Designing a nanobody against a bacterial PC4-like protein

The target is a protein from Planctomycetota that contains a transcriptional coactivator p15 (PC4) C-terminal domain. The sequence used here may be just one domain of it.

Target sequence: MTTNPSTTNSSNQPVSEVRDGAIKIAIFRNEPKQEGDRPRYSGKLTRSYRDASGDWHDTEYLSGTEFLRAARLMEKAYDAEIEQRAADKDAGPEPSV

The site is centered on the target's strand residues R47 to D51 and W56 to T59. Around them are loops carrying G21 and A22, A52 and S53, and E60 to S63, giving a surface of mixed aromatic and charged character.

The binder is a 123-residue nanobody, numbered sequentially along the chain rather than by an antibody scheme.

Starting sequence: QVQLQESGGGLVQAGGSLRLTCALSERISGFLAVGWFRQPPGKEREFVASLLWGDGKAHYTDSVKGRFTISRDNAENTLYLQMNSLKTEDTAVYYCAAAALGDYEVDWENGYWGQGTQVTVSS

A model of the two together, with the target as the first chain:
């Protein structure tokens, strides 16, 4: 169990998550509704904090060095998504770039 | 340096309503948390409600959910607490506060605090 609560979105769970302290990026995979379409990936950047009651909350606000930490997490999230896409295409070639 | 000034306290019958107002002396960062605490007679100060100034998302202690509403007015630089369906257990001195986020927790201990306003709920 992580120290921070994840998103409260219904049954949709992230397929990957990268974190630096209170800052996290969750990556979601959404199955296509139409035959022949590929799965879609999206990410959600949040910054968690705890109030005086001990409950955790998420915000989209960042400050100070958190901008730089989020920037590094964006790079890691992209790498994690690439790994997910590669796993989706076992029979296909890897992207050249 | 921000200064906080509460108003709107008073005596009210159970089931009644009050609105507390907290005027902030200057504009504050969207990254500051603001909130309401209360100190019941003979008890320690306890958390009531908060929001992060920038996102305005309200959070509440369990005992006030559905009855109290925290909000802010950015143009008036003001924090509110609307208290409905008041109970005698809500009797307390109510404080507004503003504090920075630390690494994980809001740093209320080193925050800015108002002087408090008395709310008394009679049966």
């Amino acid at each position: 169990m992580t120290t921070n609560p994840s998103t409260t979105n219904s049954s949709n769970q992230p397929v990957s998550e990268v974190r630096d302290g209170a800052i996290k990026i969750a990556i979601f995979r959404n199955e296509p509704k139409q035959e022949g379409d590929r799965p879609r990936y999206s990410g959600k950047l949040t910054r968690s904090y705890r109030d005086a009651s001990g409950d955790w909350h998420d915000t989209e606000y960042l400050s100070g060095t958190e901008f730089l930490r989020a920037a590094r997490l964006m790079e890691k999230a992209y790498d994690a998504e690439i790994e997910q896409r590669a796993a989706d295409k076992d029979a296909g070639p890897e992207p050249s770039v | 340096q921000v200064q906080l000034q509460e108003s709107g306290g008073g005596l009210v019958q159970a089931g009644g309503s009050l609105r507390l107002t907290c005027a902030l002396s200057e504009r504050i960062s969207g990254f500051l948390a603001v909130g309401w605490f209360r100190q019941p007679p003979g008890k320690e100060r306890e958390f009531v409600a908060s929001l992060l100034w920038g996102d305005g998302k309200a959070h509440y202690t369990d005992s006030v959910k559905g009855r109290f509403t925290i909000s802010r007015d950015n143009a008036e630089n003001t924090l509110y607490l609307q208290m409905n369906s008041l109970k005698t257990e809500d009797t307390a001195v109510y404080y507004c506060a503003a504090a920075a986020l630390g690494d994980y927790e809001v740093d209320w201990e080193n925050g800015y605090w108002g002087q408090g306003t008395q709310v008394t709920v009679s049966s």

At the outset, its CDR1 and CDR2 loops meet the target around Y61, CDR3 lies along target R47 to R50, and framework residues F37 and F47 rest against target A52. All structures and binding effects described here are computed, and only experiments could confirm them. Each trial mutates the current lead, the best design so far, and is compared with it.

Trial 1 is F31->H/S50->N/D103->E. In CDR1, F31 packs against target Y61, L62 and S63. S50 in CDR2 only grazes target D51, as D103 in CDR3 does target A22 and R47. The variant ranks higher and becomes the current lead. E103 forms a salt bridge with target R69 and a hydrogen bond to the target A22 backbone, while its own backbone bonds to target R47. H31 keeps only target S63, N50 makes light contact, and binder V106 loses a backbone bond to target R50. Glutamate's extra reach is a plausible source of the gain, though the mutations are not tested separately.

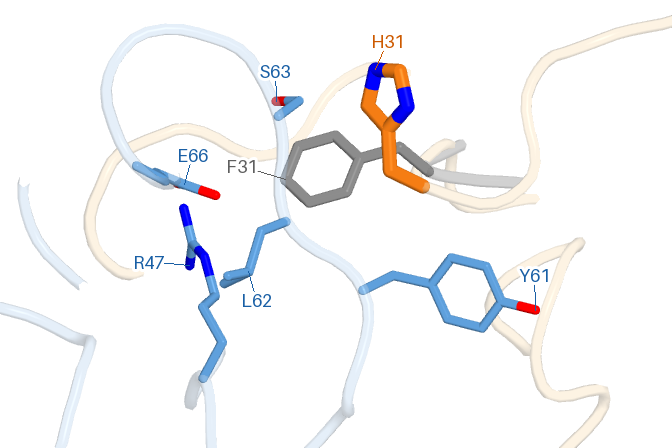
F31->H near target Y61, L62 and S63, with the old side chain in gray, the new one in orange and target residues in blue. These views use one predicted model apiece and draw its polar contacts as dashes; the description keeps to bonds found in a majority of the models.

Trial 2, L101->D/Y104->W/E105->D, stays within CDR3. L101 lies against target R47 and Y49, Y104 covers target G21, A22 and W56, and E105 pairs with target R50. The design ranks far lower, and no reliable pose emerges. Lost hydrophobic contact, a bulkier ring or a shortened acid could each be responsible.

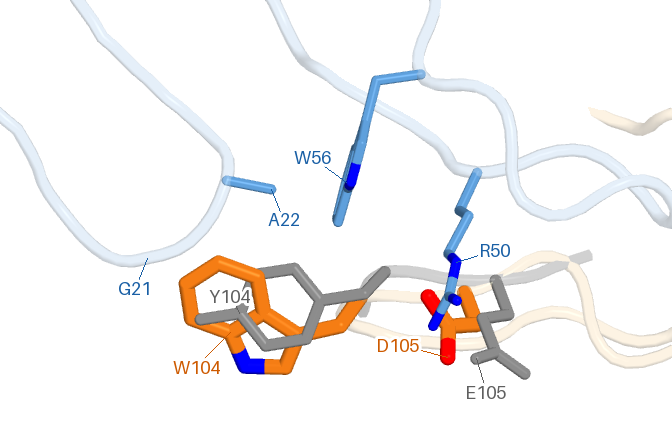
Y104->W/E105->D beside target G21, A22, R50 and W56.

Trial 3 tests L32->I/Y104->F. L32 in CDR1 has no steady contact with the target, while Y104, besides its ring contacts, bonds backbone to backbone with target R50. Predicted binding is improved, and both mutations are carried forward. F104 makes the same contacts and I32 still has no steady partner, so the contacts do not explain the gain. They do suggest that the tyrosine hydroxyl is dispensable.

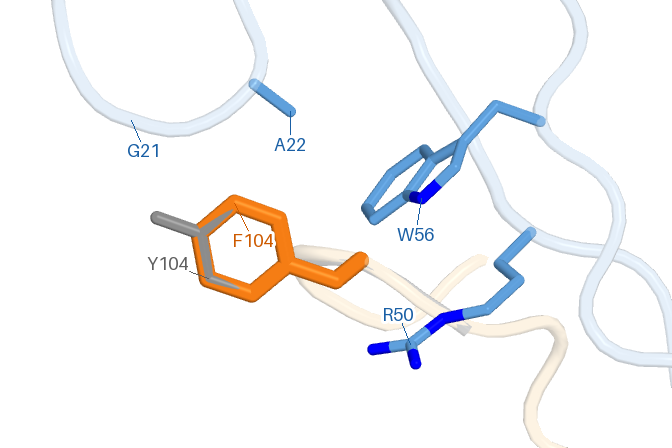
Y104->F with target G21, A22, R50 and W56.

Trial 4 is H31->Y/K57->R/G102->Y. H31 touches target S63, K57 in CDR2 makes a salt bridge with target E60, and the backbone of G102 in CDR3 bonds to target R47. This ranks much worse, with no dependable model of the complex. Arginine preserves the charge, so crowding from a ring in place of glycine is a reasonable suspicion, but an untested one.

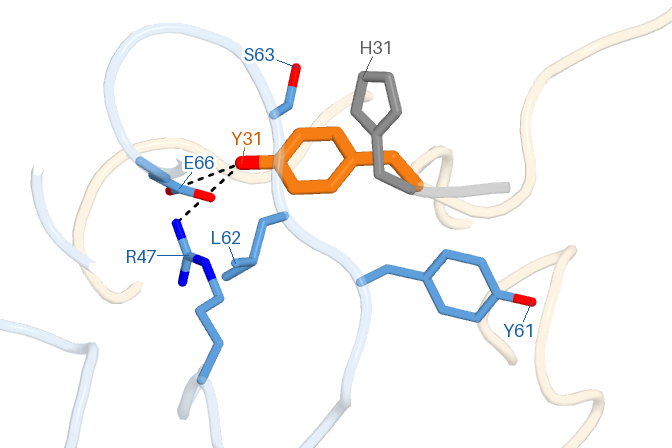
H31->Y near target Y61, L62, S63 and E66.

Trial 5 makes the single mutation K57->S, at the lysine paired with target E60. Predicted affinity is much lower. Serine only brushes target Y49, and the salt bridge disappears along with the hydrogen bond from binder D55 to target T59. V106 regains its backbone bond to target R50, evidently without making up the loss. The long, positive lysine probably both holds target E60 and offsets the negative charge of D55 close by.

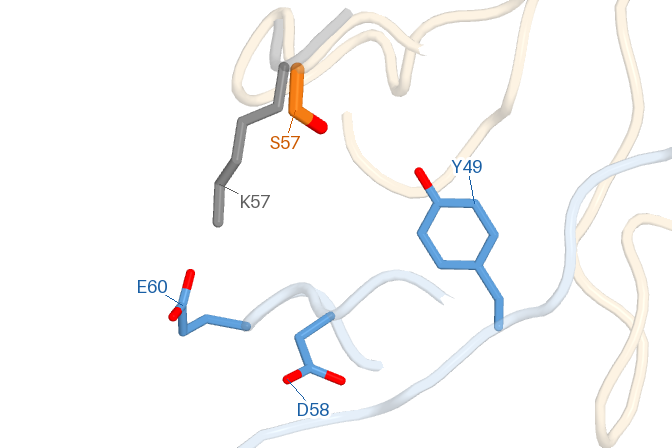
K57->S with target Y49, D58 and E60.

Trial 6, G54->S/H59->Q, alters CDR2. The G54 backbone bonds to target Y61, and H59 both packs against and hydrogen bonds to target H57. The pair is expected to hurt badly. S54 touches target Y61 without the backbone bond, and Q59 still leans on target H57 but bonds to target Y49 instead. H31 gains contacts with target Y61 and L62, while F47 and V106 lose packing on target D51 and Y49, respectively. The binder seems to settle into a less favorable fit.

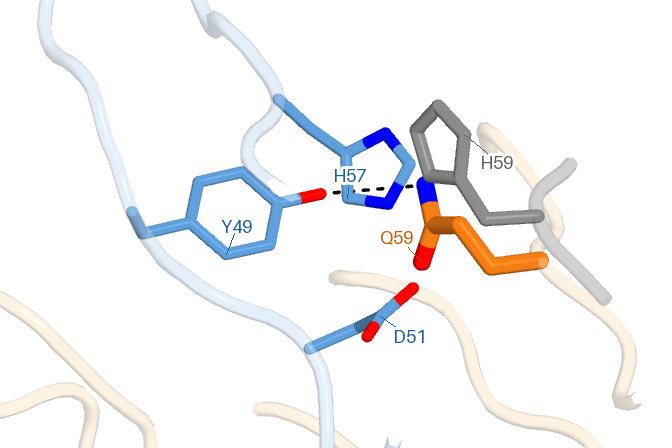
H59->Q among target Y49, D51 and H57.

Trial 7 combines L52->V/G54->P/E105->D. L52 in CDR2 rests on target Y49 and T59, G54 bonds to target Y61, and E105 pairs with target R50. The result ranks far lower and cannot be placed on the target with confidence. Proline restricts the backbone and lacks an amide hydrogen, and the other two mutations shorten contacting side chains, so any of them might do harm.

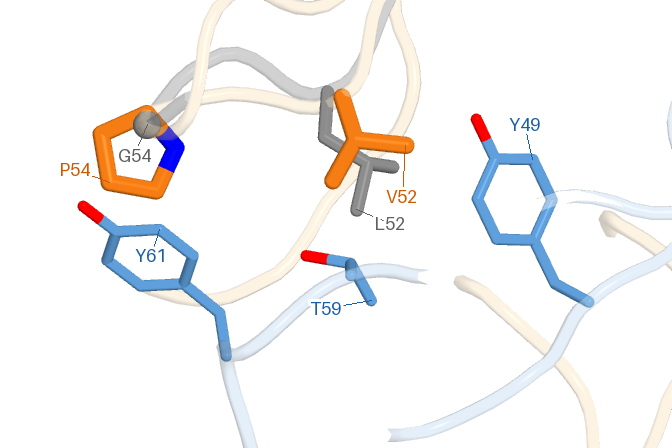
L52->V/G54->P beside target Y49, T59 and Y61.

Trial 8 is H31->M/D55->M/K57->H. H31 meets target S63 and K57 pairs with target E60. D55 in CDR2 bonds to target T59 and lies against Y61, near the like charge of E60. Predicted binding is sharply reduced, and the pose is uncertain. Histidine is shorter than lysine and mostly neutral, so a lost salt bridge may contribute, as in trial 5.

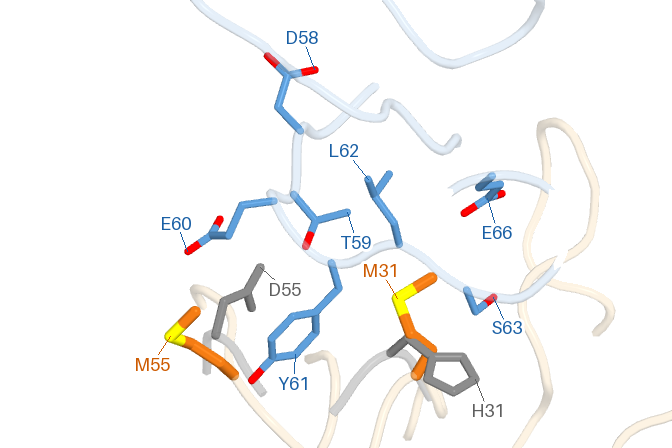
D55->M/H31->M along target D58 to S63.

Trial 9, L52->I, changes the residue resting on target Y49 and T59. It ranks better and becomes the current lead. I52 keeps both partners, and binder H31 now also reaches target Y61. Isoleucine is as large as leucine but branches closer to the backbone, which may give a snugger fit or a steadier loop.

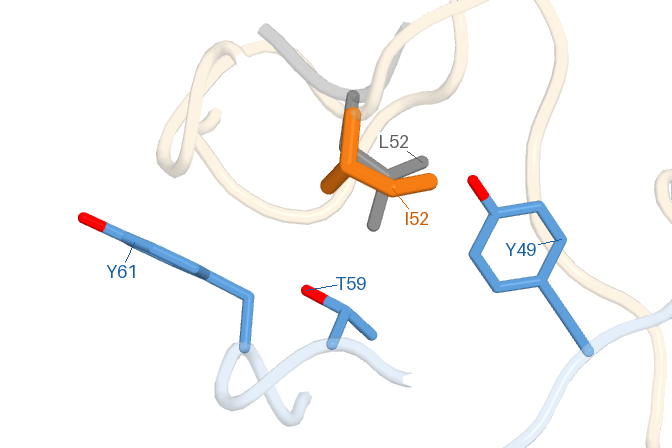
L52->I with target Y49, T59 and Y61.

Trial 10 is G54->R/K57->I/L101->Y. G54 bonds to target Y61, and L101 lies on target R47 and Y49. In the current lead, K57 bonds to the target D58 backbone as well as pairing with E60. The variant ranks far worse and yields no trustworthy pose. Isoleucine can make neither of lysine's polar interactions, and added bulk at the other positions may compound the loss.

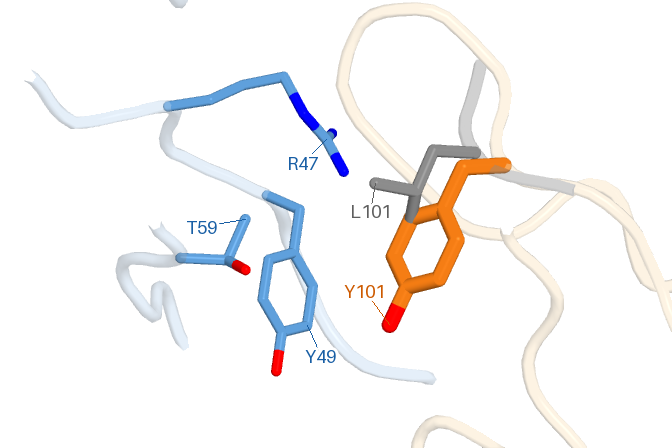
L101->Y near target R47, Y49 and T59.

Trial 11 tests N50->D/V106->M. N50 now hydrogen bonds to target Y49, the same tyrosine that V106 in CDR3 packs against. Predicted affinity falls steeply. D50 loses that bond and sits close to target D51, while M106 touches both target Y49 and D51. I52 loses target T59, and K57 its bond to target D58, although H59 gains one to target Y49. Repulsion between the aspartates is a likely cause, but methionine may share the blame.

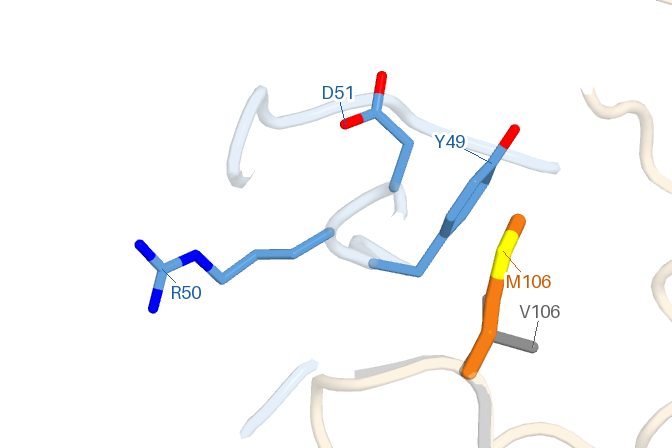
V106->M beside target Y49, R50 and D51.

Trial 12, G54->K/F104->L, changes the glycine bonded to target Y61 and the ring covering target G21, A22 and W56. It ranks much lower, without a convincing pose. Lysine may not suit the loop at position 54, and leucine offers less flat surface than phenylalanine.

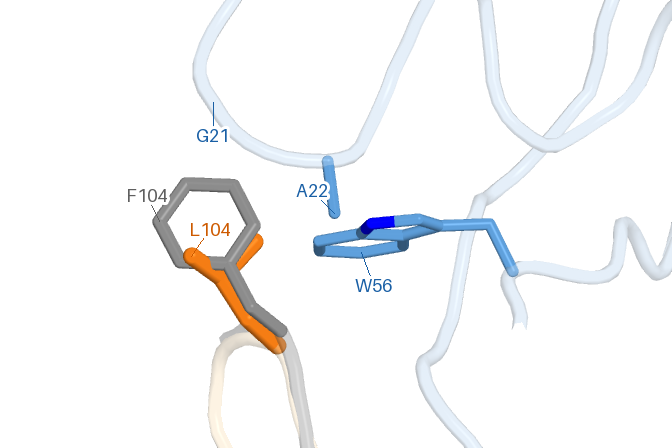
F104->L with target G21, A22 and W56.

Trial 13 mutates that ring alone, as F104->D, again facing target G21, A22 and W56. Predicted binding is reduced. D104 keeps the backbone bond to target R50 and still touches W56, but leaves G21 and A22 uncovered. A small charged group is probably a poor substitute on this nonpolar patch.

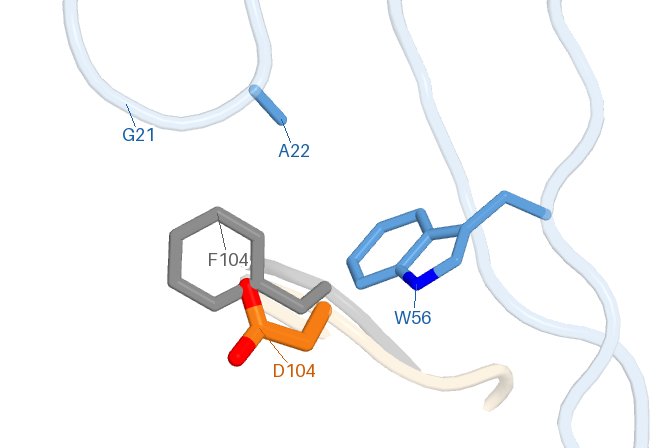
F104->D facing target G21, A22 and W56.

Trial 14 is H31->M/G54->S. H31 lies against target Y61 and S63, and G54 bonds to Y61. The design ranks far worse. M31 adds contact with target L62, but S54 again lacks the backbone bond, and I52 loses target T59. The shared result with trial 6 points toward position 54, where glycine may allow a backbone shape that other residues disfavor.

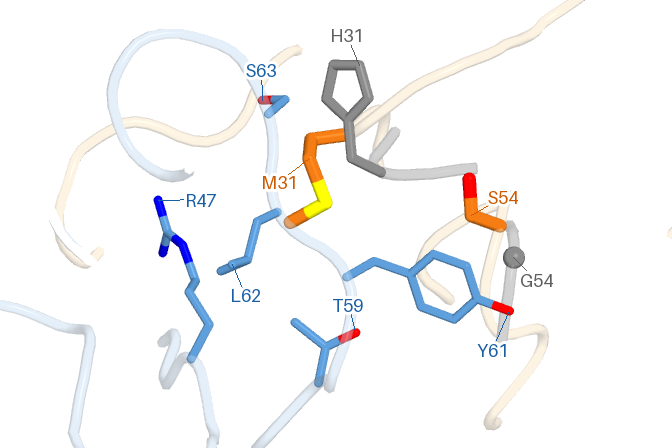
H31->M/G54->S near target T59, Y61, L62 and S63.

Trial 15 pairs G30->R/D55->Y. G30 in CDR1 just skims target Y61, while D55 touches that ring and bonds to target T59. Together they are expected to hurt greatly, and no credible pose is found. Both add considerable bulk near the same tyrosine, perhaps more than fits.

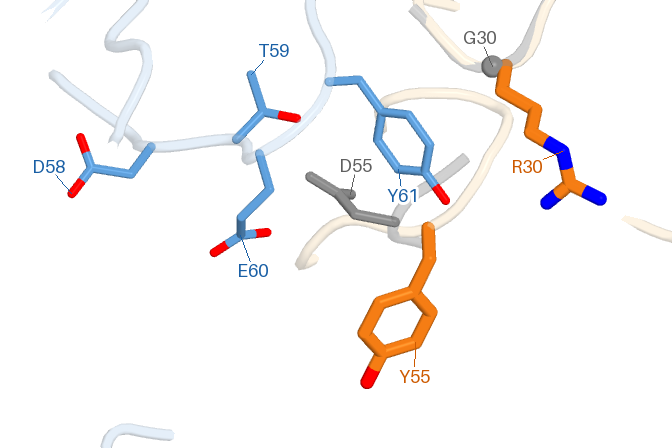
D55->Y/G30->R beside target D58, T59, E60 and Y61.

Trial 16 is I52->S/E105->I, at the residues contacting target Y49 and T59 and target R50, respectively. Predicted affinity is far lower, and the placement is unreliable. Serine gives up hydrophobic bulk and isoleucine cannot form a salt bridge, so either could account for it.

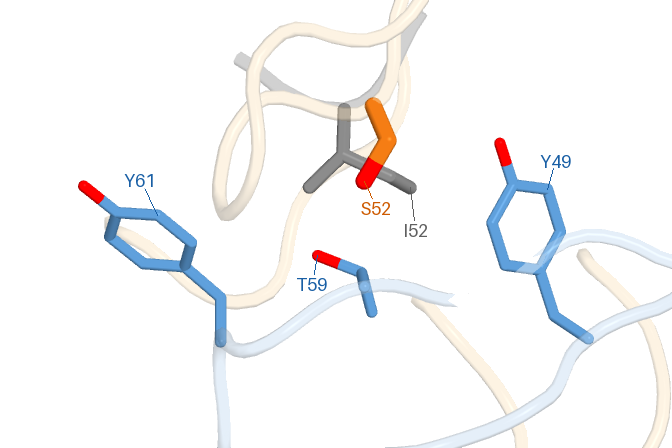
I52->S, overlaid on the earlier design's pose, with target Y49, T59 and Y61.

Trial 17 takes D55->Y alone, replacing the aspartate that bonds to target T59 near E60. It ranks much worse, again with no reliable pose, so this mutation suffices to explain trial 15. Although it removes a like charge near target E60, the compact hydrogen-bonding side chain apparently suits this spot better than a large ring.

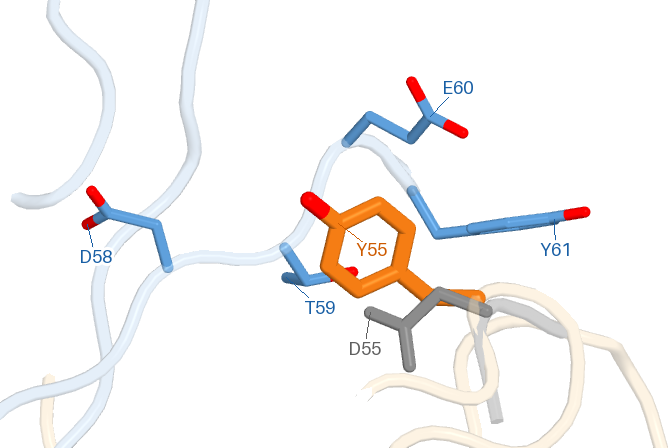
D55->Y with target D58, T59, E60 and Y61.

Trial 18, N50->L, replaces the asparagine bonded to target Y49. Predicted binding is essentially unchanged, and the current lead keeps N50. Leucine packs against target Y49 and D51, while binder F47 loses touch with target S53. Packing seems able to stand in for the hydrogen bond, which suggests that losing that bond is not the main problem in trial 11.

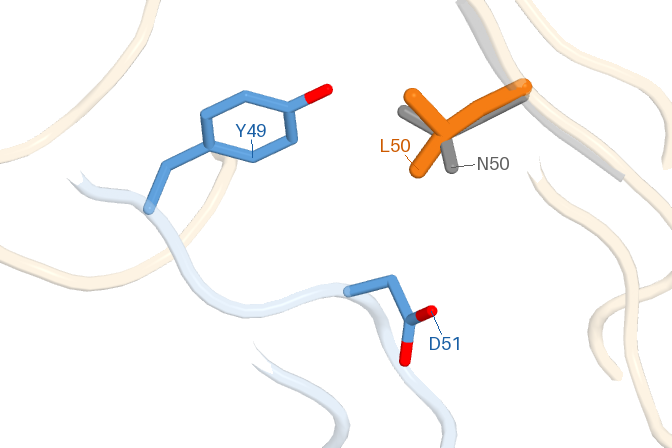
N50->L beside target Y49 and D51.

Trial 19 is I52->A/L101->K/E103->I. I52 rests on target Y49 and T59, L101 on target R47 and Y49, and E103 links to target A22, R47 and R69. The variant ranks far lower and has no well-defined pose. It trims a hydrophobic contact, places a positive charge by target R47 and removes the partner of target R69, all plausible costs.

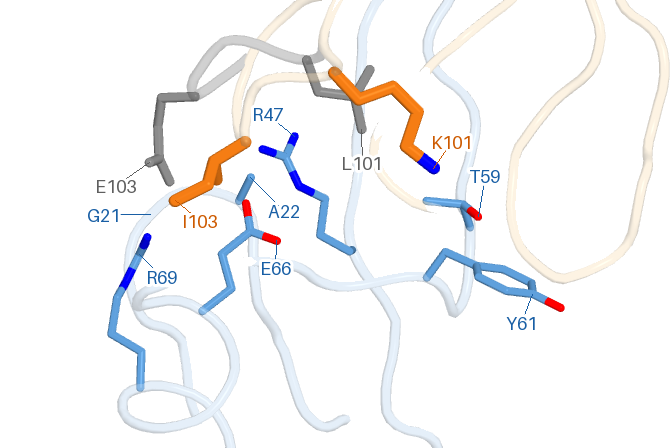
E103->I/L101->K, overlaid on the earlier design's pose, near target A22, R47, Y61 and R69.

The best design is the lead from trial 9, carrying F31->H/L32->I/S50->N/L52->I/D103->E/Y104->F. It ranks far higher than the start, and its predicted interface is moderately confident.

Final sequence: QVQLQESGGGLVQAGGSLRLTCALSERISGHIAVGWFRQPPGKEREFVANLIWGDGKAHYTDSVKGRFTISRDNAENTLYLQMNSLKTEDTAVYYCAAAALGEFEVDWENGYWGQGTQVTVSS

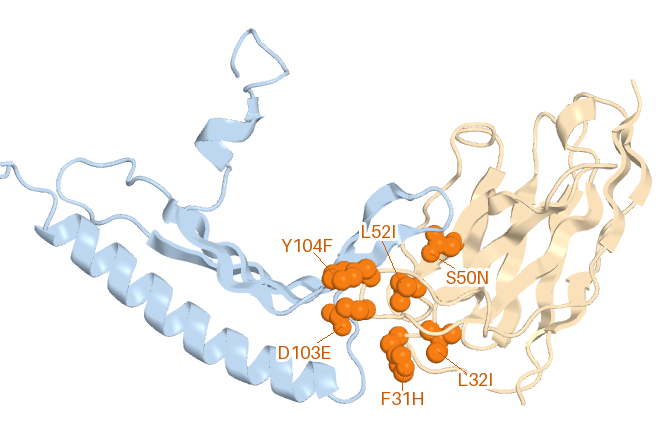
The whole final complex, with the target in pale blue, the binder in pale orange and side chains that differ from the start as orange spheres.

The predictions favor a binder that engages this target through both CDR2 and CDR3. In CDR2, single mutations support isoleucine at 52 against target Y49 and T59, aspartate at 55 bonding to target T59, and lysine at 57 pairing with target E60. Glycine at 54 looks worth keeping, since every variant replacing it ranks far lower, though always with other mutations present. Position 50 accepts neutral asparagine or leucine.

In CDR3, the predictions favor an aromatic ring at 104 over target G21, A22 and W56, with phenylalanine in the best design. On evidence from combined mutations only, they also favor glutamates at 103 and 105 facing target R69 and R50, leucine at 101 and glycine at 102. The changes to avoid are losing the lysine at 57, a bulky ring at 55, an acid at 104 and, less certainly, any side chain at 54 or a negative charge beside target D51.